# Mutating a minibinder against a Microbulbifer DUF6795 domain-containing protein

The target is a DUF6795 domain-containing protein from Microbulbifer.

Target sequence: MSIFDTRNAFLFSPSKIKITQNGETFKNLKVIRRWEWKDGLEEDSSYTDEHGFVEFDGIRDPGISQILPIQFFVAQQLAIVINGDEEILWENAKMSPAKNSELDGQPLILNCDINEKEKTYRIGGSDLYTRCRWKTGEKI

Starting binder sequence: QFEGLSREEAFRIARAILSDDFPVSPREAEALLRHAERAMKGDRGIRFMYRLAARAYARRAARAR

Computed backbone of the complex, before any changes:
């Protein structure tokens, strides 16, 4: 057993998120990131910049996964706050500690239009429910 | 009136549903769904793990038909 097997253990992979409304940049919008792991529910938040972007660093938990032989899964959510109400952009169960496993190895570079419909994707044996879109491997 | 799940039981059932690696009885799934509904109604709705498990279970039930 290697003590370094958790250095790529991510509860939420890093993300760069652009938010639009009907294709137009949505600046100064609060984006809430939540993740739920065995130690409860945690969150952070940030605001979109002048170009509609927000970035979140990856959330790592290397100490806990090294100690306990448990099945990895983390419930993930991205939400926005509009007029005091939350709207969901992303709900997923991350089933692997690997970086970018949410999108089968693709970086979480997300384009989220608030008027886009939620779609369901089946990735890595889990359902992803999201209004966000990303570049597929087939496009490049 | 039905007795609620403990926090630990609810988490275990949700994990089993989401992983799809362990069988979950219909009784356990129904108990989790009632737990999720109560948590959302009586709280500001931060237990999204339970809601996510309920969505996954419903999708699987629909496919099994």
């Amino acid at each position: 057993m290697s003590i370094f097997d958790t250095r790529n253990a991510f509860l939420f992979s890093p993300s760069k998120i652009k938010i639009t409304q009907n294709g137009e940049t949505f600046k100064n919008l609060k984006v809430i990131r939540r993740w739920e792991w065995k130690d409860g529910l945690e969150e952070d938040s940030s605001y979109t910049d002048e170009h509609g972007f927000v970035e979140f660093d990856g959330i790592r938990d290397p100490g806990i996964s090294q100690i306990l032989p448990i099945q990895f899964f983390v419930a993930q959510q991205l939400a926005i706050v509009i007029n005091g109400d939350e709207e969901i952009l992303w709900e997923n169960a991350k089933m692997s500690p690997a970086k970018n496993s949410e999108l089968d190895g693709q970086p979480l570079i997300l384009n989220c239009d608030i008027n886009e419909k939620e779609k369901t994707y089946r990735i890595g044996g889990s359902d992803l429910y999201t209004r966000c879109r990303w570049k597929t491997g087939e496009k490049i | 009136q039905f007795e609620g799940l403990s926090r630990e039981e609810a988490f275990r059932i949700a994990r089993a549903i989401l992983s799809d690696d362990f069988p979950v009885s219909p009784r356990e799934a129904e108990a989790l769904l009632r737990h999720a509904e109560r948590a959302m109604k009586g709280d500001r709705g931060i237990r999204f793990m339970y809601r996510l498990a309920a969505r996954a279970y419903a999708r699987r039930a629909a496919r099994a038909r």

All structures and binding outcomes here are computed predictions, with no experiment behind them.

## Trial 1: arginine 15 to valine, alanine 39 to threonine

The Val15/Thr39 form of the binder is predicted to grip the target less tightly than the starting design. Arg15, in helix 1, originally rests against the target's Phe73, while Ala39, in helix 2, makes no lasting contact. The variant cannot be placed reliably, so the cause is uncertain. Both mutations are dropped.

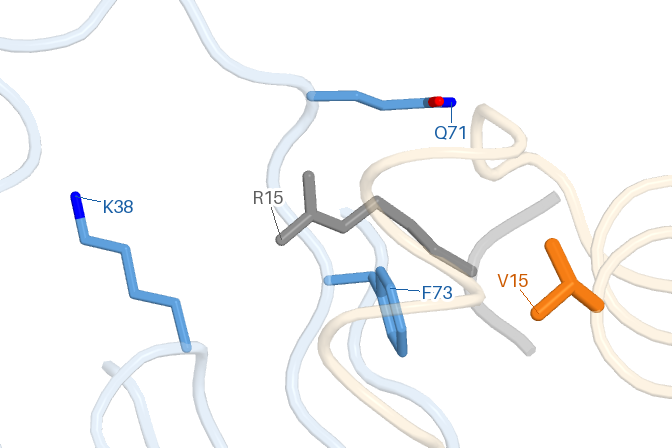
Arginine 15 (gray) to valine (orange), overlaid on the earlier pose, with target Lys38, Gln71 and Phe73 in blue. The close-ups each come from a single predicted structure, whose polar contacts are dashed; the text follows the consensus of the predictions, so the two can differ.

## Trial 2: methionine 49 to histidine

If you change methionine 49 to histidine, predicted binding stays about the same. Met49, in helix 3, touches target Glu36 and Phe73, and its backbone hydrogen-bonds to Glu36. Histidine touches both and bonds to their backbones, apparently an even exchange. Methionine stays.

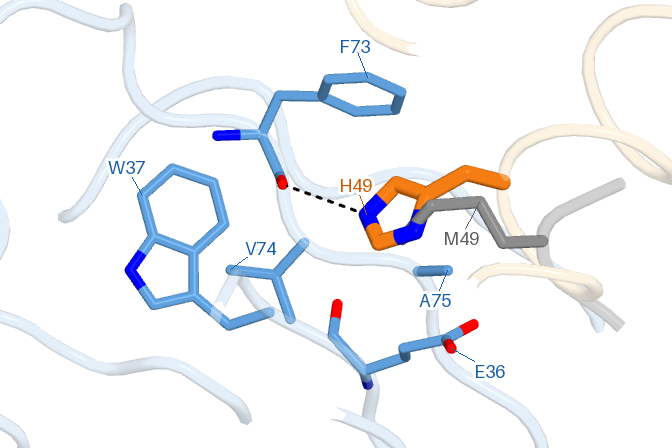
Methionine 49 to histidine, with target Glu36, Phe73 and Ala75.

## Trial 3: arginine 55 to tyrosine, arginine 59 to histidine

The predicted affinity of the Tyr55/His59 variant comes out behind that of the starting design. Both arginines form salt bridges from helix 3: Arg55 with target Glu91 and Glu118, and Arg59 with target Asp127. No dependable pose emerges, plausibly because largely neutral rings cannot complement this acidic patch. The arginines stay.

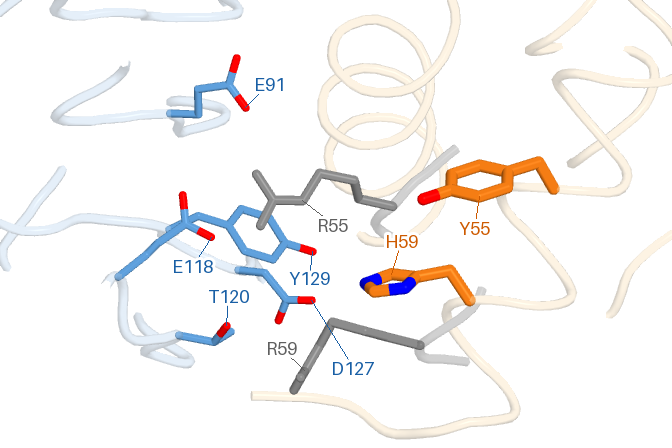
Arginine 55 to tyrosine and arginine 59 to histidine, overlaid on the earlier pose, with target Glu91, Glu118 and Asp127.

## Trial 4: alanine 14 to isoleucine

Changing alanine 14 to isoleucine stabilizes the modelled complex. Alanine, in helix 1, only grazes target Phe73, whereas isoleucine packs against it and probably buries more of the nonpolar ring. The binder's Met49 also reaches target Trp37, and the backbone of its Ile46 bonds to target Glu36. This becomes the best design so far.

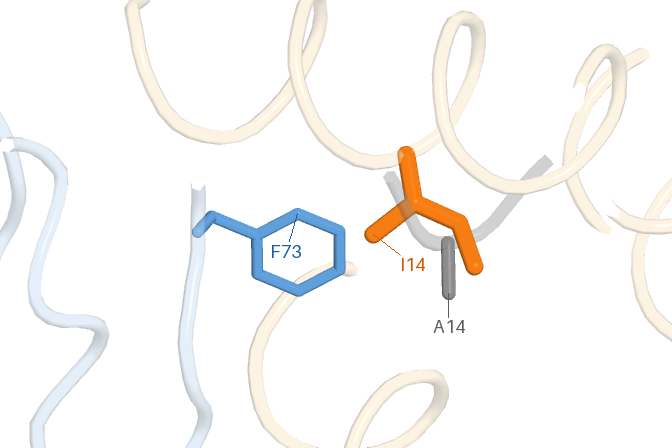
Alanine 14 to isoleucine, with target Phe73.

## Trial 5: arginine 15 to leucine, arginine 55 to methionine

The Leu15/Met55 pair is a heavy loser for predicted binding. In the best design so far, Arg15 hydrogen-bonds to the target backbone at Ile70, Phe72 and Met95, and Arg55 retains its salt bridges. Nonpolar side chains can do neither job, which may explain why no convincing complex forms. Neither mutation is kept.

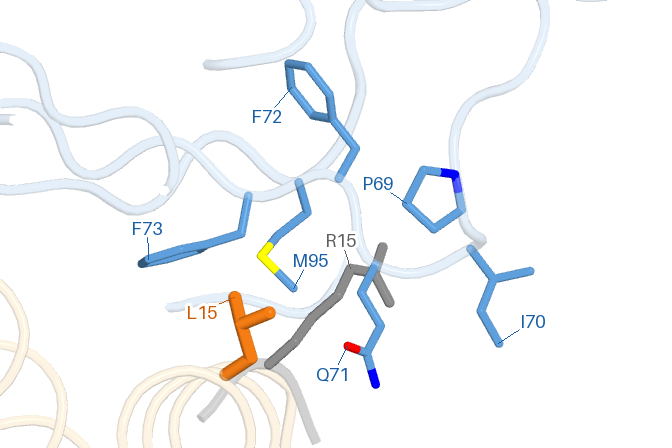
Arginine 15 to leucine, with target Pro69 through Phe73 and Met95.

## Trial 6: arginine 47 to serine

The Ser47 form is predicted to grip the target about as tightly as the best design so far. Arg47, in the loop before helix 3, has no steady partner, while serine hydrogen-bonds to target Glu36. Other contacts shift, and the binder's Arg15 loses its bonds to target Phe72 and Met95, perhaps offsetting the gain. The mutation is set aside.

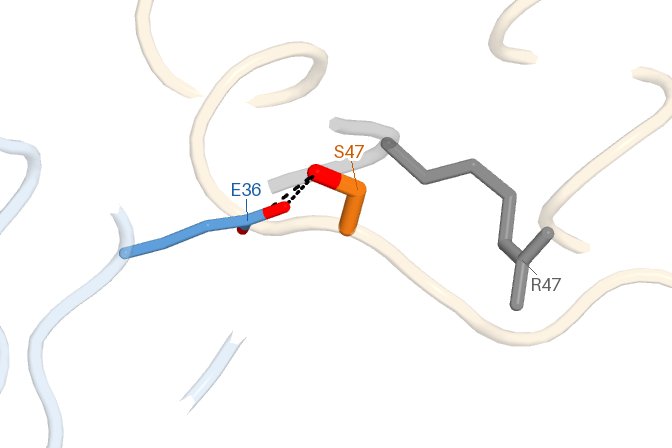
Arginine 47 to serine, with target Glu36.

## Trial 7: alanine 56 to isoleucine

If you change alanine 56 to isoleucine, predicted binding falls sharply. Ala56, in helix 3, just brushes target Asp127 and Tyr129, and the variant has no trustworthy pose. A branched side chain may crowd the helix away from the target, so a light contact need not mean spare room. Alanine stays.

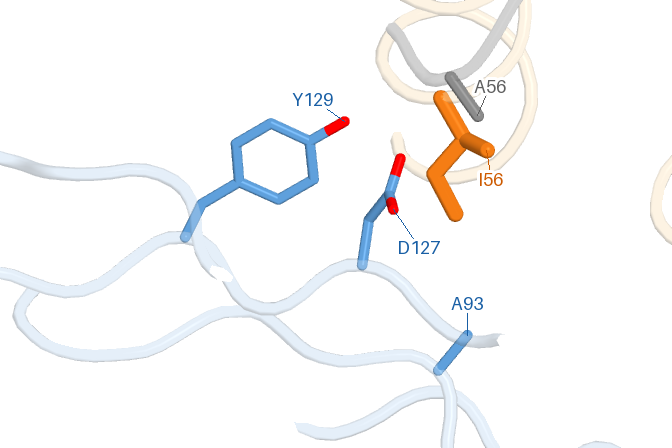
Alanine 56 to isoleucine, with target Ala93, Asp127 and Tyr129.

## Trial 8: arginine 15 to valine, methionine 49 to threonine

The computed affinity of the Val15/Thr49 variant comes out far behind the best design so far. Valine cannot reproduce Arg15's bonds to the target backbone, and threonine is shorter than Met49, which lies against target Glu36, Trp37 and Phe73. The variant's placement is uncertain, and this trial cannot separate the two effects. Both mutations are discarded.

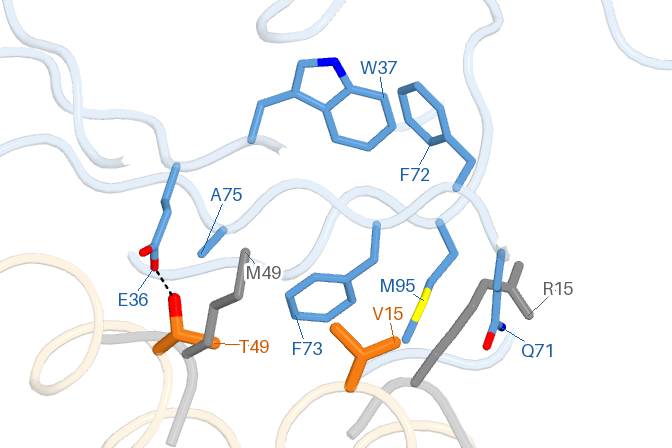
Arginine 15 to valine and methionine 49 to threonine, with target Glu36, Trp37, Phe73 and Met95.

## Trial 9: methionine 49 to histidine

Changing methionine 49 to histidine, now with Ile14 in the binder, destabilizes the modelled complex. Histidine again bonds to the backbone of target Phe73, but gives up methionine's contact with Trp37 and, unlike in trial 2, makes no hydrogen bond with Glu36. That missing bond may be why a once neutral mutation now carries a cost. It is rejected.

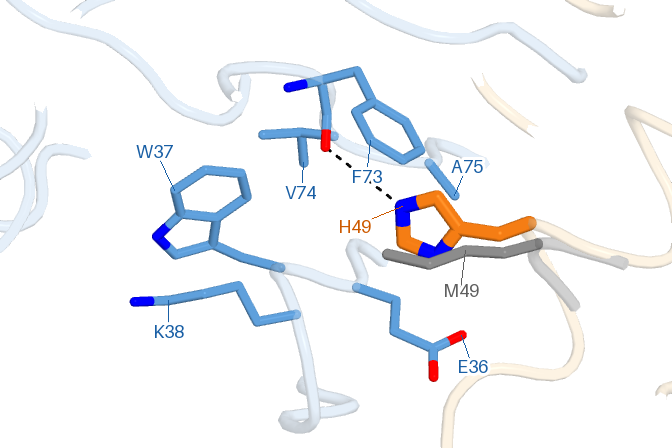
Methionine 49 to histidine, with target Glu36, Trp37, Phe73 and Ala75.

## Trial 10: glycine 45 to phenylalanine, phenylalanine 48 to asparagine

The Phe45/Asn48 pair loses by a wide margin in predicted binding. Phe48, in helix 3, covers target Glu36, Ala75, Gln76, Gln77 and Glu91, while the binder's loop residue Gly45 skims Glu36 and Leu41. Polar asparagine may cover that surface poorly, or the new ring may crowd the loop, but there is no reliable pose to consult. Both are dropped.

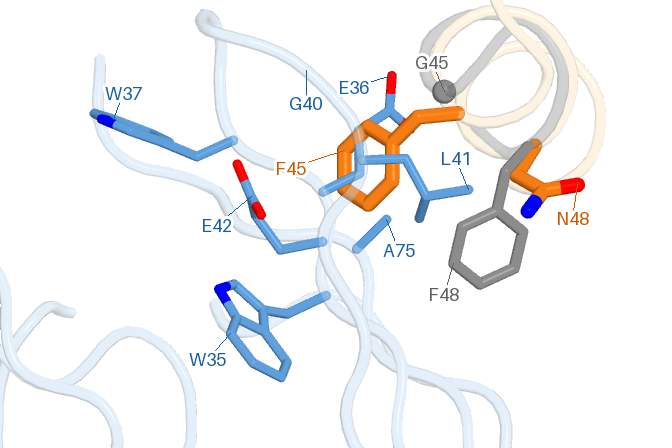
Glycine 45 to phenylalanine and phenylalanine 48 to asparagine, overlaid on the earlier pose, with target Glu36, Leu41 and Ala75.

## Trial 11: methionine 49 to threonine, tyrosine 57 to leucine

The Thr49/Leu57 form is predicted to grip the target more tightly. Threonine preserves methionine's backbone bond to target Glu36 and its contact with Phe73, and its hydroxyl adds a bond to Glu36. Position 57, in helix 3, has no steady target contact before or after. The contacts point to threonine, though neither mutation is isolated, and they suggest that Val15 was the liability in trial 8. Both mutations carry forward.

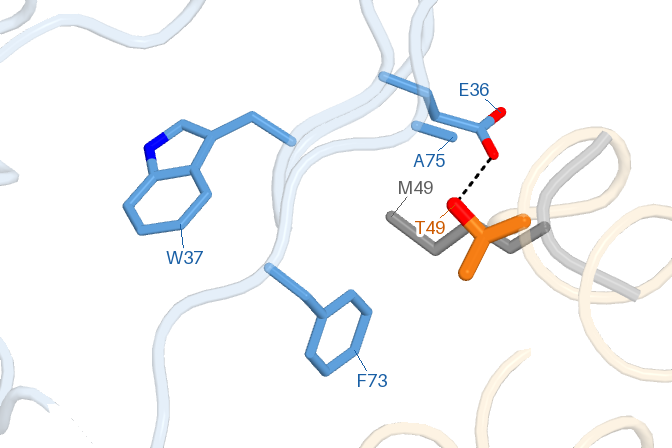
Methionine 49 to threonine, with target Glu36, Trp37, Phe73 and Ala75.

## Trial 12: phenylalanine 11 to arginine, phenylalanine 48 to isoleucine

If you introduce Arg11 and Ile48 together, predicted binding goes up. In helix 1, Phe11 touches only target Phe73. Arginine keeps that contact, reaches target Lys38 and bonds to the backbones of Gln71 and Phe73. Ile48 covers much the same surface as the ring it replaces, trading target Gln76 for Arg34. Added hydrogen bonding or a better nonpolar fit could account for the gain, and both mutations are kept.

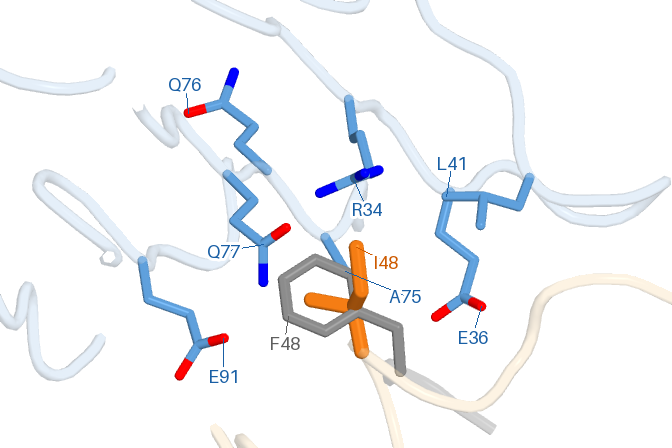
Phenylalanine 48 to isoleucine, with target Arg34, Glu36, Leu41, Ala75 and Gln77.

## Trial 13: arginine 15 to glutamine, isoleucine 48 to valine

The predicted affinity of the Gln15/Val48 variant falls far behind the best design so far. Arg15's bonds to the target backbone, here at Pro69, Phe72 and Met95, give way to a glutamine bond at Gln71. Val48 still touches target Ala75 and Gln77 but no longer packs against Arg34, Glu36, Leu41 or Glu91. Both replacements seem too short, and neither is kept.

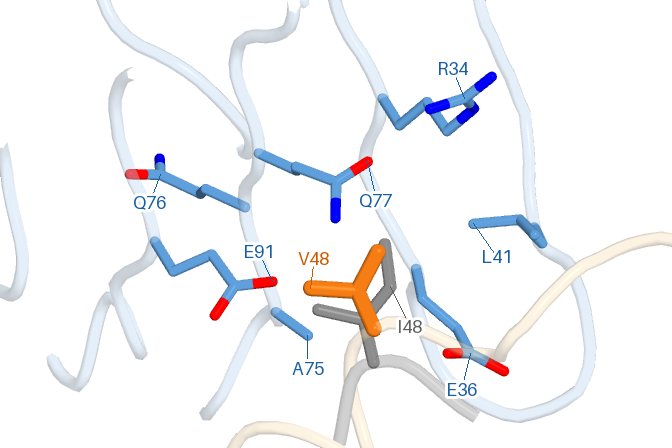
Isoleucine 48 to valine, with target Arg34, Leu41, Ala75, Gln77 and Glu91.

## Trial 14: aspartate 20 to glutamate, leucine 52 to threonine

Introducing Glu20 and Thr52 destabilizes the modelled complex. The binder's loop residue Asp20 hardly reaches target Arg122; glutamate does reach it, but brings its negative charge near target Asp127. Leu52, in helix 3, nestles among target Ala75, Glu91, Asn92, Ala93 and Tyr129, where threonine makes only glancing contact. Repulsion and lost packing may both contribute, and the pair is discarded.

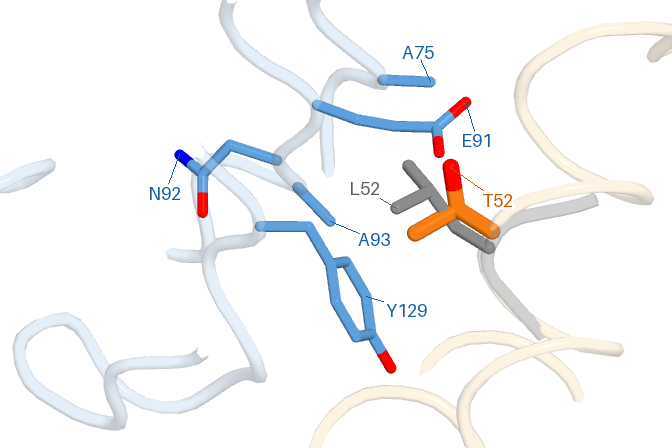
Leucine 52 to threonine, with target Ala75, Glu91, Asn92, Ala93 and Tyr129.

## Trial 15: isoleucine 46 to tyrosine, arginine 47 to serine

The Tyr46/Ser47 pair is a winner for predicted binding. In the binder's loop, Ile46 scarcely meets target Glu36, whereas tyrosine lies against Leu41 and hydrogen-bonds to Gln77. Ser47 bonds to target Glu36 through its side chain, where Arg47 by now uses its backbone. The binder's Arg7 also gains a salt bridge to Glu36. Serine alone is neutral in trial 6, which hints that tyrosine matters more, although the surrounding design differs. Both join the best design so far.

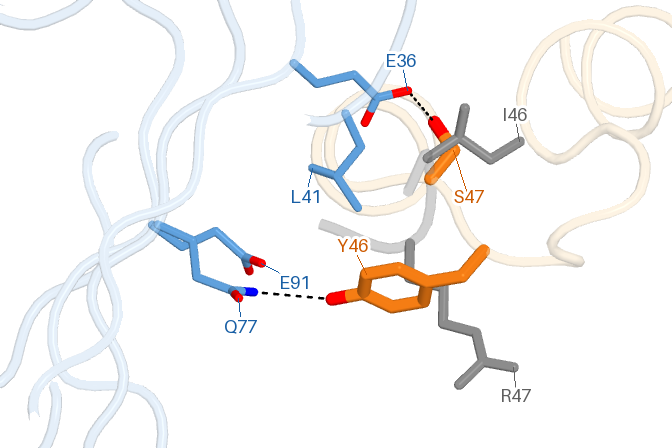
Isoleucine 46 to tyrosine and arginine 47 to serine, with the old binder overlaid on the new pose beside target Glu36, Leu41 and Gln77.

## Trial 16: alanine 36 to valine

The Val36 form of the binder is predicted to grip less tightly. Neither side chain at this helix 2 position makes steady contact with the target, so local contacts do not explain the result. The effect may be indirect, since the binder's Arg7 loses its bonds to target Glu36 and Trp37. Alanine stays.

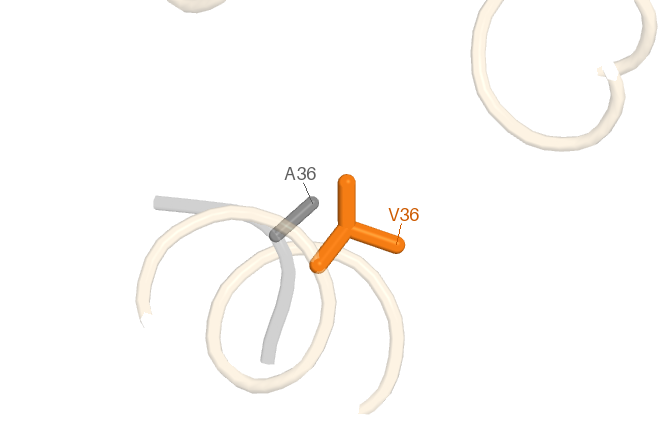
Alanine 36 to valine, with no target residue near enough to draw.

## Trial 17: arginine 11 to glutamate, glycine 45 to arginine

If you introduce Glu11 and Arg45, predicted binding goes down. Glutamate forms a salt bridge with target Lys38 but loses Arg11's contact with Trp37 and its bond to the Phe73 backbone. Position 45 has no steady partner either way, and the binder's Arg7 exchanges its bonds to target Glu36, Trp37 and Lys38 for a salt bridge with Asp39. The new charge pairs apparently do not repay these losses, and both mutations are dropped.

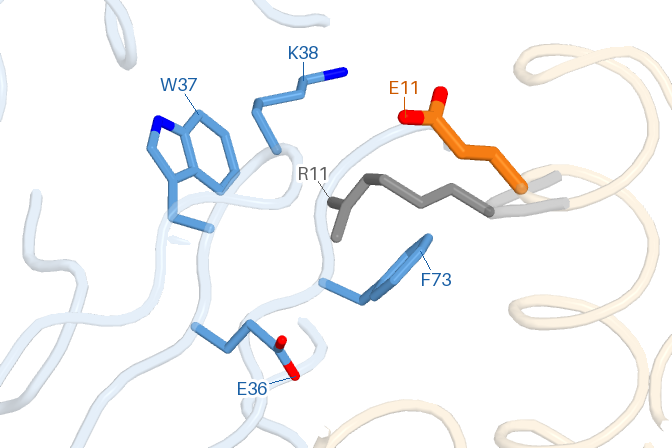
Arginine 11 to glutamate, with target Glu36, Trp37, Lys38 and Phe73.

## Trial 18: arginine 11 to glutamate, isoleucine 14 to valine

The computed affinity of the Glu11/Val14 variant comes out far behind the best design so far. Both new residues still touch target Phe73, but Glu11 loses arginine's other contacts and this time makes no salt bridge. The smaller valine may also cover the ring less fully than isoleucine. Neither is kept.

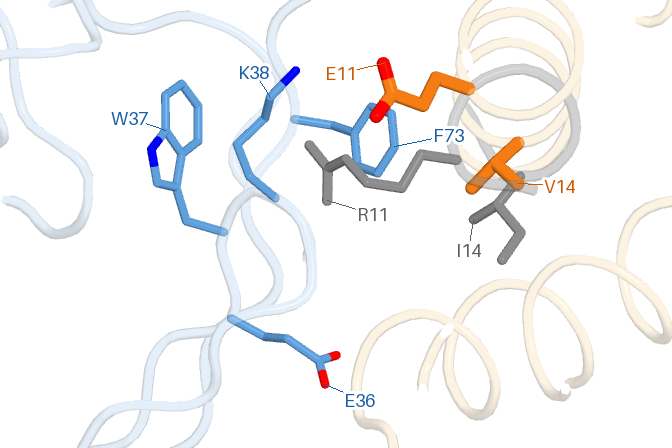
Arginine 11 to glutamate and isoleucine 14 to valine, with target Trp37, Lys38 and Phe73.

## The resulting design

The best design overall comes from trial 15 and is predicted to bind far better than the starting design, with a confidently modelled interface. Its new residues are Arg11, Ile14, Tyr46, Ser47, Ile48, Thr49 and Leu57.

Final binder sequence: QFEGLSREEARRIIRAILSDDFPVSPREAEALLRHAERAMKGDRGYSITYRLAARALARRAARAR

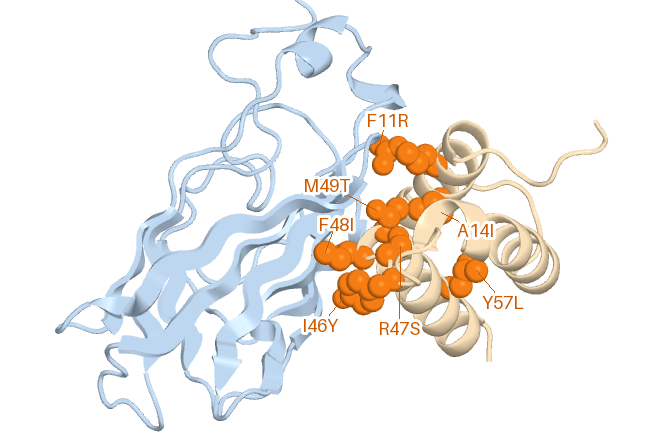
The final complex, with the target in pale blue, the binder in pale orange and the mutated side chains as orange spheres.

## What this target wants from a binder

Around target Phe73, the predictions favor nonpolar cover for the ring and hydrogen bonds to the nearby backbone. The binder's Ile14 and Leu18 supply the cover, and the long donors Arg11 and Arg15 supply the bonds. Every variant lacking Arg15 fares worse, though each carries a second mutation.

Along the target's strands, they favor substantial aliphatic side chains at binder positions 48 and 52, small hydroxyl residues at 47 and 49 facing target Glu36, and tyrosine at 46 to reach target Leu41 and Gln77. The acidic residues suit positive partners: binder Arg7 for Glu36, Arg55 for Glu91 and Glu118, and Arg59 for Asp127.

The predictions disfavor isoleucine at binder position 56, valine at 36 and, once Ile14 is present, histidine at 49. Paired mutations also argue, less directly, against a negative charge at 11, shorter side chains at 15, 48 or 52, and neutral replacements at 55 and 59.